# Mutations in a minibinder directed at an actinomycete monooxygenase

The starting design was a 77-residue minibinder whose second helix lay across helices and strands of its target, an antibiotic biosynthesis monooxygenase from Actinomycetes.

Target sequence: MVVFVNRLVLTGSAAELEQRYAKVADFMRAQDGIIRYRLLRSRKDPSVYFNVAEWTDQERFDRALKDPRFRSLLAPVLEVVTGEPYVTDVVLAGEAVQVG

Starting binder sequence: GLSEEEKARLKEERKERYERFEEEVDRLAEELERAAEEAEENGDDEKAEELRRLITRLYMYLLEYFFIYVKILRLLQ

Binder M60, L63, F66, F67 and V70 covered a largely nonpolar target surface that included F4, F61, L65, L78 and P85. Binder T56 and Y59 lay against target D62, while Y18 and E22 reached from the binder's first helix to target R71.

All structures and effects were computed by a predictive model, and none was confirmed experimentally. Each candidate was compared with its parent sequence, the best design up to that point.

## F67I and I68R

In the second helix, binder F67 rested on target L78, G83 and P85, while I68 had no consistent partner. The binder with F67I and I68R was predicted to outbind the parent sequence by a wide margin, and both mutations were carried forward. I67 retained target L78 and P85, and R68 stayed off the interface. The smaller isoleucine may have fitted better, but its contribution was not separated from that of arginine.

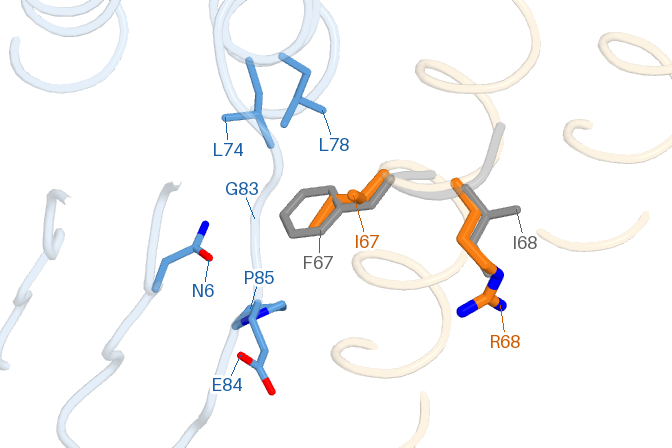
F67I and I68R near target L78, G83 and P85, with old side chains gray, new ones orange and target residues blue. Only one of the repeated predictions is pictured each time, with dashes for its possible hydrogen bonds; only those that persist from model to model count as bonds in the text.

## R53Y and F66Y

Binder R53 formed a salt bridge with target D89, and F66 lay against target R71, L74, A75 and L78. R53Y with F66Y was judged a heavy loss for predicted binding. The binder could not be placed reliably; the missing charge or a hydroxyl forced among nonpolar groups may have been responsible.

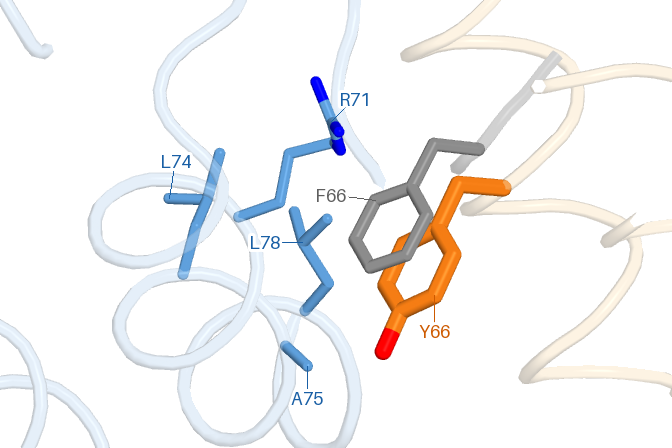
F66Y with target R71, L74, A75 and L78.

## Y59H and V70L

Binder Y59 spanned target D62, L65 and K66, and V70 touched target L78. In the Y59H/V70L candidate, modelled recognition was far poorer than in the parent sequence. Both H59 and binder M60 lost target L65, while L70 met target A75 instead of L78, suggesting disturbed central packing.

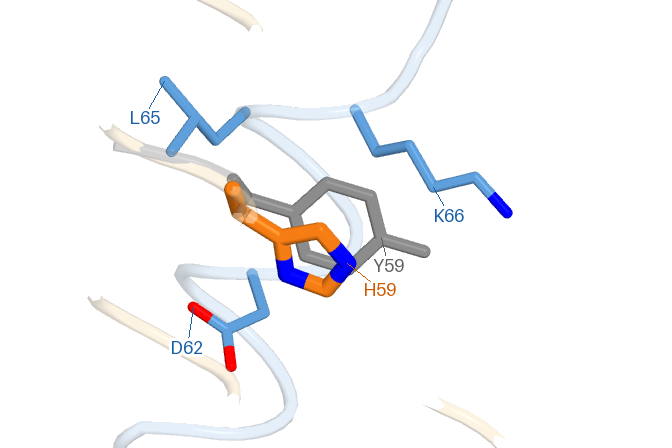
Y59H with target D62, L65 and K66.

## M60R and L62S

Binder M60 nestled among target F4, F61, L65, P85, Y86 and V87, whereas L62 only grazed target R71. With M60R and L62S, the complex was predicted to form far less readily. No dependable arrangement emerged. Burying a charge in that hydrophobic pocket was probably costly, although serine could also have weakened the helix.

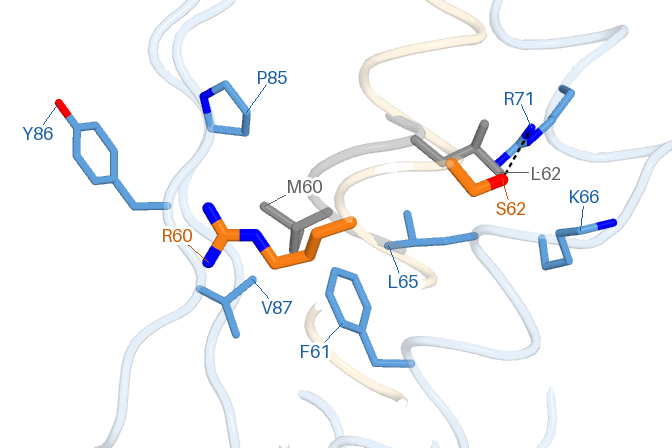
M60R and L62S with target F61, L65, R71, P85 and V87.

## R53Y and E64Q

Binder R53 paired with target D89, and E64 leaned on target P85. Predicted affinity for the R53Y/E64Q candidate fell sharply. Y53 merely brushed target Q58, and Q64 scarcely reached target P85. The broken salt bridge was a plausible cause, though not an isolated one.

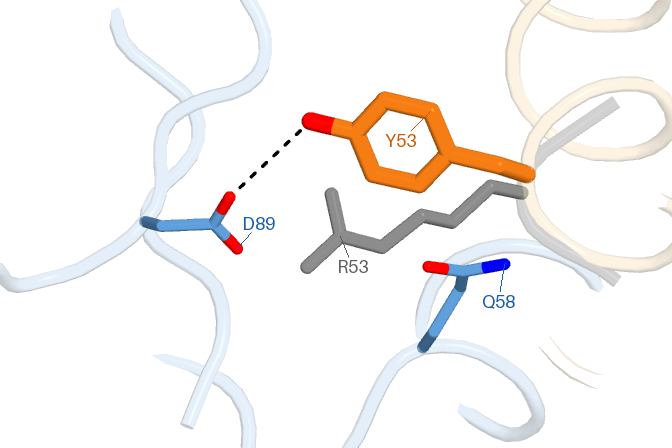
R53Y with target Q58 and D89.

## Y59Q and R74L

Binder Y59 covered target D62, L65 and K66; R74 hydrogen-bonded to the backbone of target L78 and touched target E79. For Y59Q with R74L, the computed verdict was weaker binding. On the target, L74's partner was E79 and Q59's was D62 alone, while L65 also slipped away from binder M60 and L63. The tyrosine ring may have supported this neighboring packing.

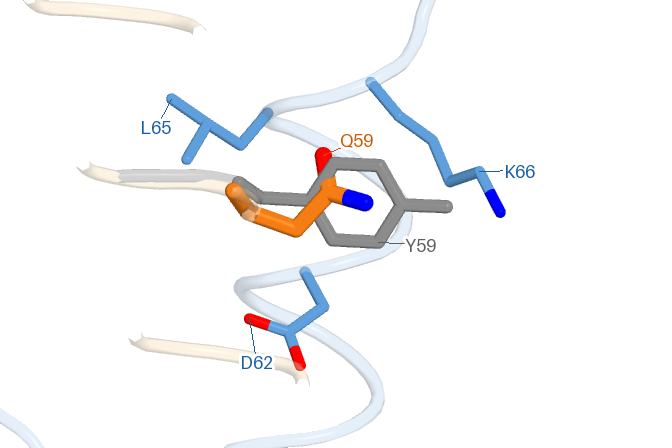
Y59Q with target D62, L65 and K66.

## I55N and E64I

Binder I55 lay just within reach of target D62, and E64 met target P85. The binder with I55N and E64I was predicted to underperform the parent sequence. I64 retained target P85 and N55 grazed target K66, but binder T56 and Y59 lost target V87 and D62, respectively. Asparagine, a poor helix former, may have unsettled this stretch.

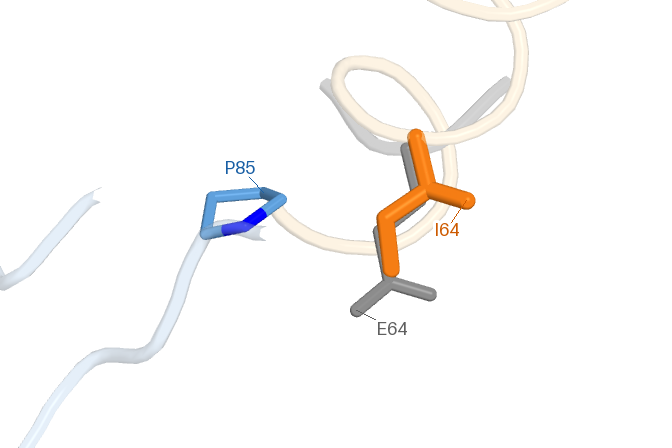
E64I with target P85.

## Y18H and L63M

Binder Y18 hydrogen-bonded to target R71, and L63 sat among target F4, L65, F70 and P85. Y18H with L63M counted as a major setback for predicted binding. The model found no convincing placement. Flexible methionine may have filled the hollow less well than leucine, though histidine could have contributed.

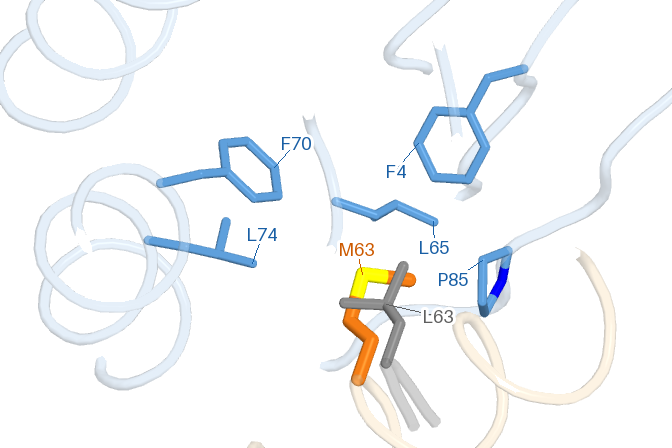
L63M with target F4, L65, F70, L74 and P85.

## M60W and R74Y

Binder M60 filled the pocket around target F4 and F61, and R74 engaged target L78 and E79. Predicted recognition by the M60W/R74Y candidate was much poorer than by the parent sequence. Its position on the target was uncertain, possibly because tryptophan was too bulky for the pocket.

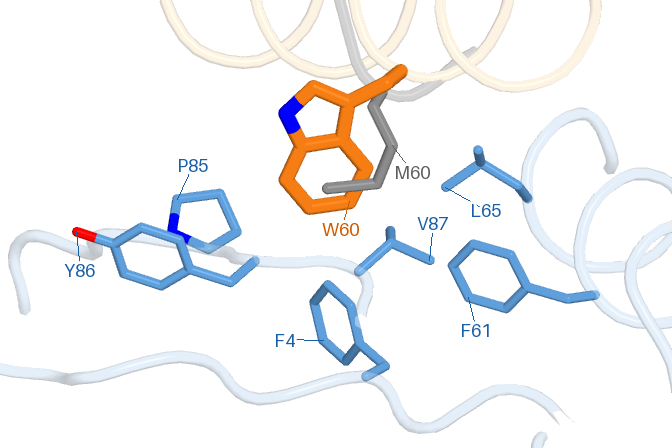
M60W with target F4, F61, L65, P85, Y86 and V87.

## R53A and R74E

Both binder arginines adjoined acidic target residues, R53 at D89 and R74 at E79. With R53A and R74E, the complex was expected to form less readily. A53 only skimmed target Q58, and E74 hardly met target L78 and E79. A lost salt bridge and new charge repulsion were both plausible causes.

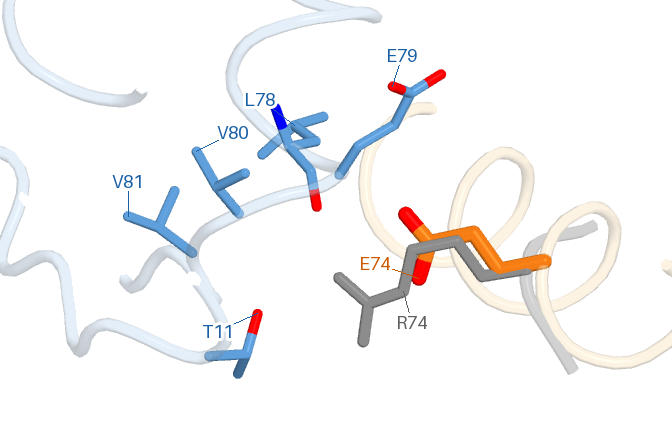
R74E with target T11, L78 and E79.

## Y18Q and L62V

Target R71 had a hydrogen bond with binder Y18 and a glancing contact with binder L62. Predicted affinity for the Y18Q/L62V candidate went down. Q18 scarcely reached the arginine, although V62 and binder E22 now packed against it. The cost could have come from the missing hydrogen bond or from valine's lower helix propensity.

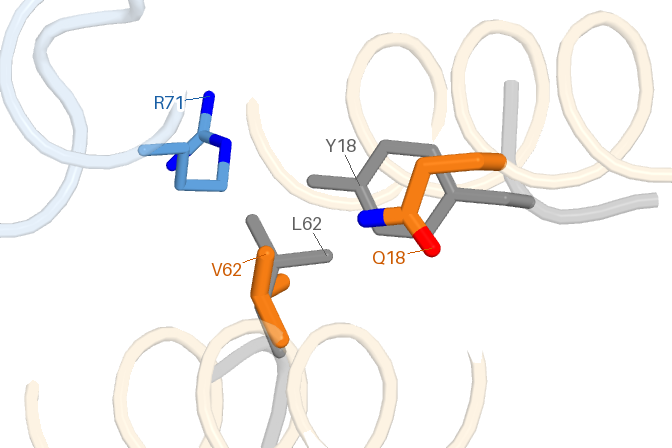
Y18Q and L62V with target R71.

## E24M

Binder E24, in the first helix, had no lasting target contact. For E24M, the verdict was essentially no difference in predicted binding, and the mutation was not retained. M24 likewise stayed clear of the target, which probably explained the tolerance.

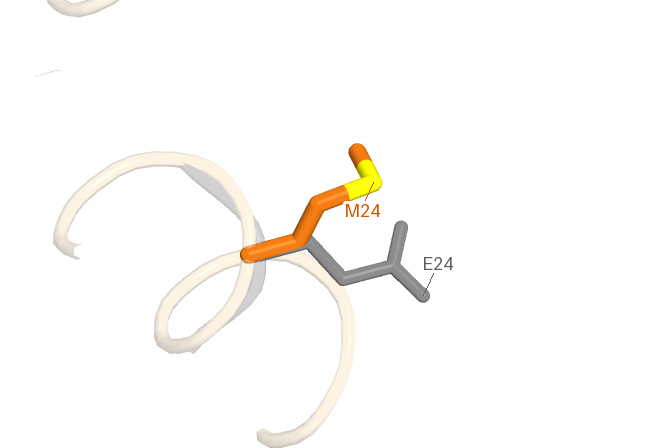
E24M, with no target residue near enough to be drawn.

## Y59F and L62P

Binder Y59 lay on target D62, L65 and K66, and L62 brushed target R71. The binder with Y59F and L62P was predicted to fall far short of the parent sequence. No trustworthy complex resulted. Proline probably distorted the middle of the binding helix, obscuring any effect of removing the tyrosine hydroxyl.

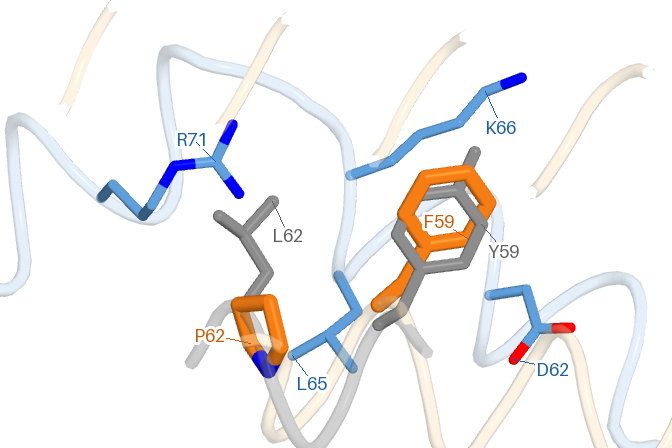
Y59F and L62P laid onto the earlier design's pose, with target D62, L65, K66 and R71.

## Y18N and N42A

In the first helix, binder Y18 hydrogen-bonded to target R71, while N42 had no regular partner. Y18N with N42A was judged about neutral for predicted binding and was not kept. Neither new residue engaged the target. The hydrogen bond thus appeared dispensable, pointing toward L63M and L62V as the likelier liabilities in the earlier pairs.

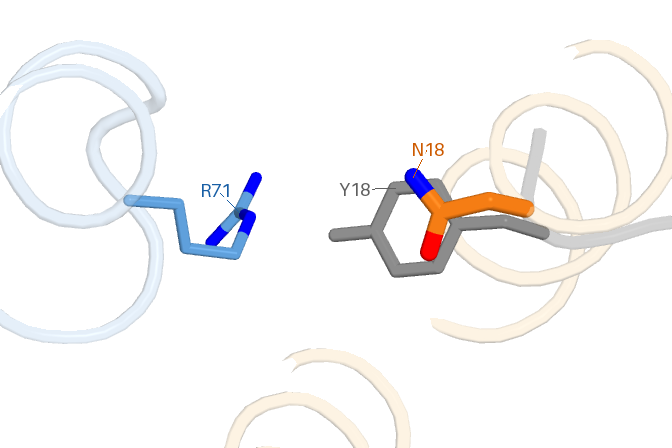
Y18N with target R71.

## D26L

Binder D26, also in the first helix, made no persistent target contact. In the D26L candidate, predicted recognition improved, and this became the parent sequence. L26 only grazed target K66, but binder L62 settled against target R71, binder R74 hydrogen-bonded to target T11, and the backbone of binder R52 replaced E49 in bonding to target Q58. The benefit may therefore have come indirectly, through altered seating of the helices.

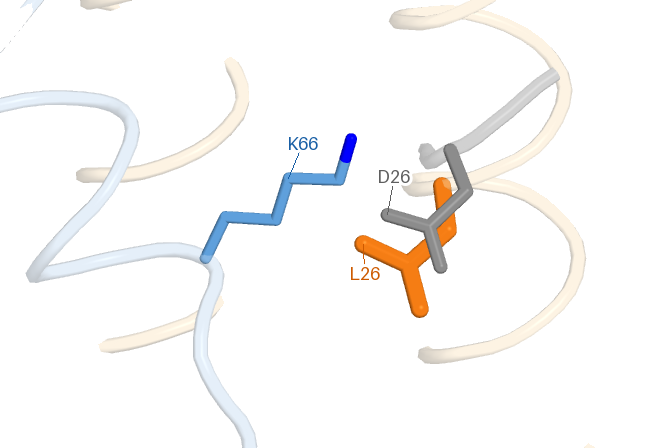
D26L with target K66.

## R52Y and M60I

Binder R52 bonded through its backbone to target Q58, and M60 occupied the hydrophobic pocket. With R52Y and M60I, the complex was predicted to form less readily. Y52 preserved the backbone bond, whereas I60 kept target F61, L65 and V87 but lost F4, P85 and Y86. Branched isoleucine apparently lacked methionine's reach.

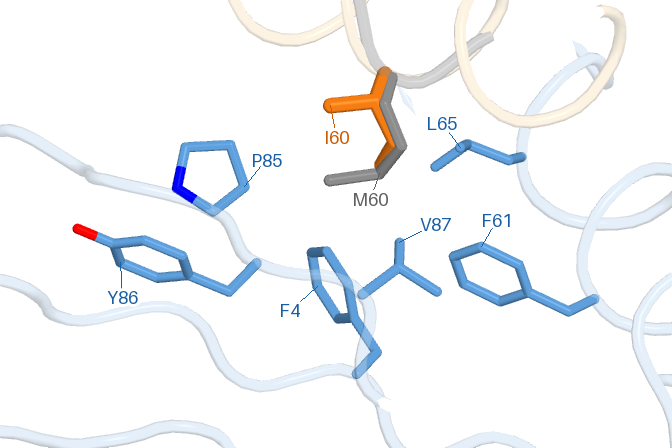
M60I with target F4, F61, L65, P85, Y86 and V87.

## R68P and R74V

Binder R68 lay off the interface, while R74 hydrogen-bonded to target T11 and the backbone of target E79. Predicted affinity for the R68P/R74V candidate went up, and both mutations were carried forward. V74 rested on target E79 without those bonds, binder E33 gained a salt bridge to target K66, and binder E64 left target P85. Proline may have bent the helix usefully, but the contacts did not clearly explain the gain.

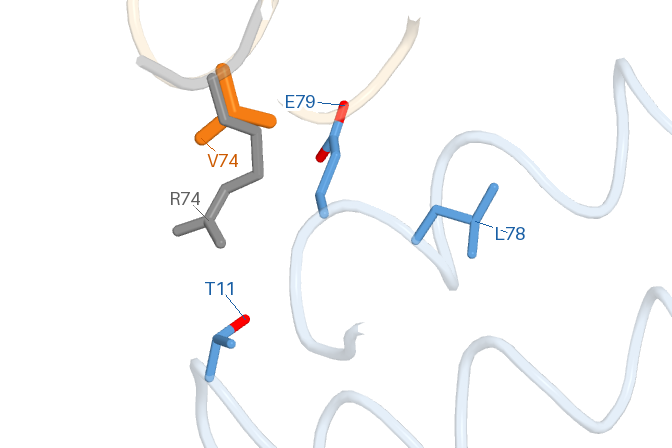
R74V with target T11, L78 and E79.

## L62Q

Binder L62 now lay against target R71. For L62Q, the computed verdict was much weaker binding. Q62 made only marginal contact with that arginine, and the bridge from binder E33 to target K66 disappeared. Leucine probably offered a nonpolar surface to the arginine's aliphatic stem and may also have steadied the binder's fold.

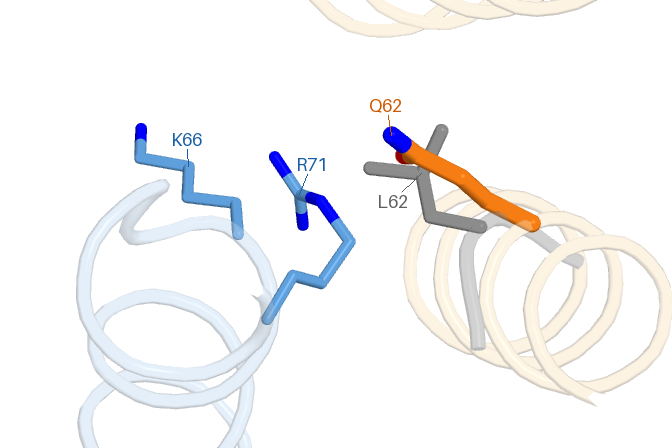
L62Q with target K66 and R71.

## The design with D26L, F67I, I68P and R74V

The best design overall carried these four differences from the start. It was predicted to bind far better than the starting design, with a confidently modelled interface.

Final binder sequence: GLSEEEKARLKEERKERYERFEEEVLRLAEELERAAEEAEENGDDEKAEELRRLITRLYMYLLEYFIPYVKILVLLQ

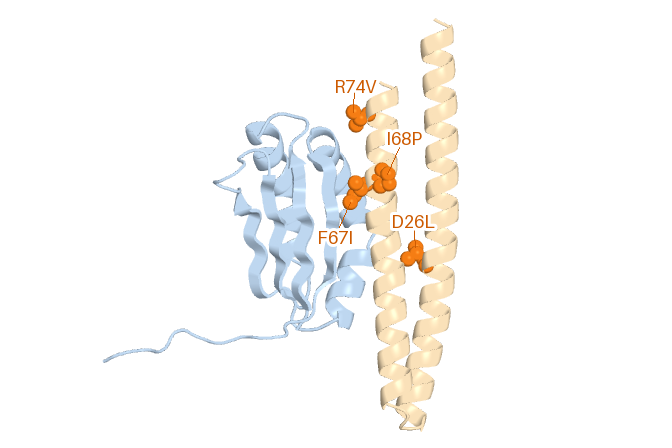
The whole final complex, with the target pale blue, the binder pale orange and side chains differing from the start as orange spheres.

## What the predictions favored

The predictions favored a helix presenting a hydrophobic stripe of M60, L63, F66, I67 and V70 to the target surface around F4, L65, L78 and P85. Binder position 60 appeared to need a long, unbranched, nonpolar side chain, with tyrosine at 59, leucine at 62 and 63, and phenylalanine at 66. Compact aliphatic residues suited 67 and 74, and leucine surpassed aspartate at 26. Of these preferences, only those at 26 and 62 rested on single mutations.

Around the stripe, the favored design matched polar target residues: binder T56 hydrogen-bonded to target Q58 and D62, and binder R53, E22 and E33 paired with target D89, R71 and K66, respectively. The predictions disfavored candidates with charge, bulk or branching at binder position 60, smaller polar residues at 59, polar residues or proline at 62, or loss of the arginine at 53.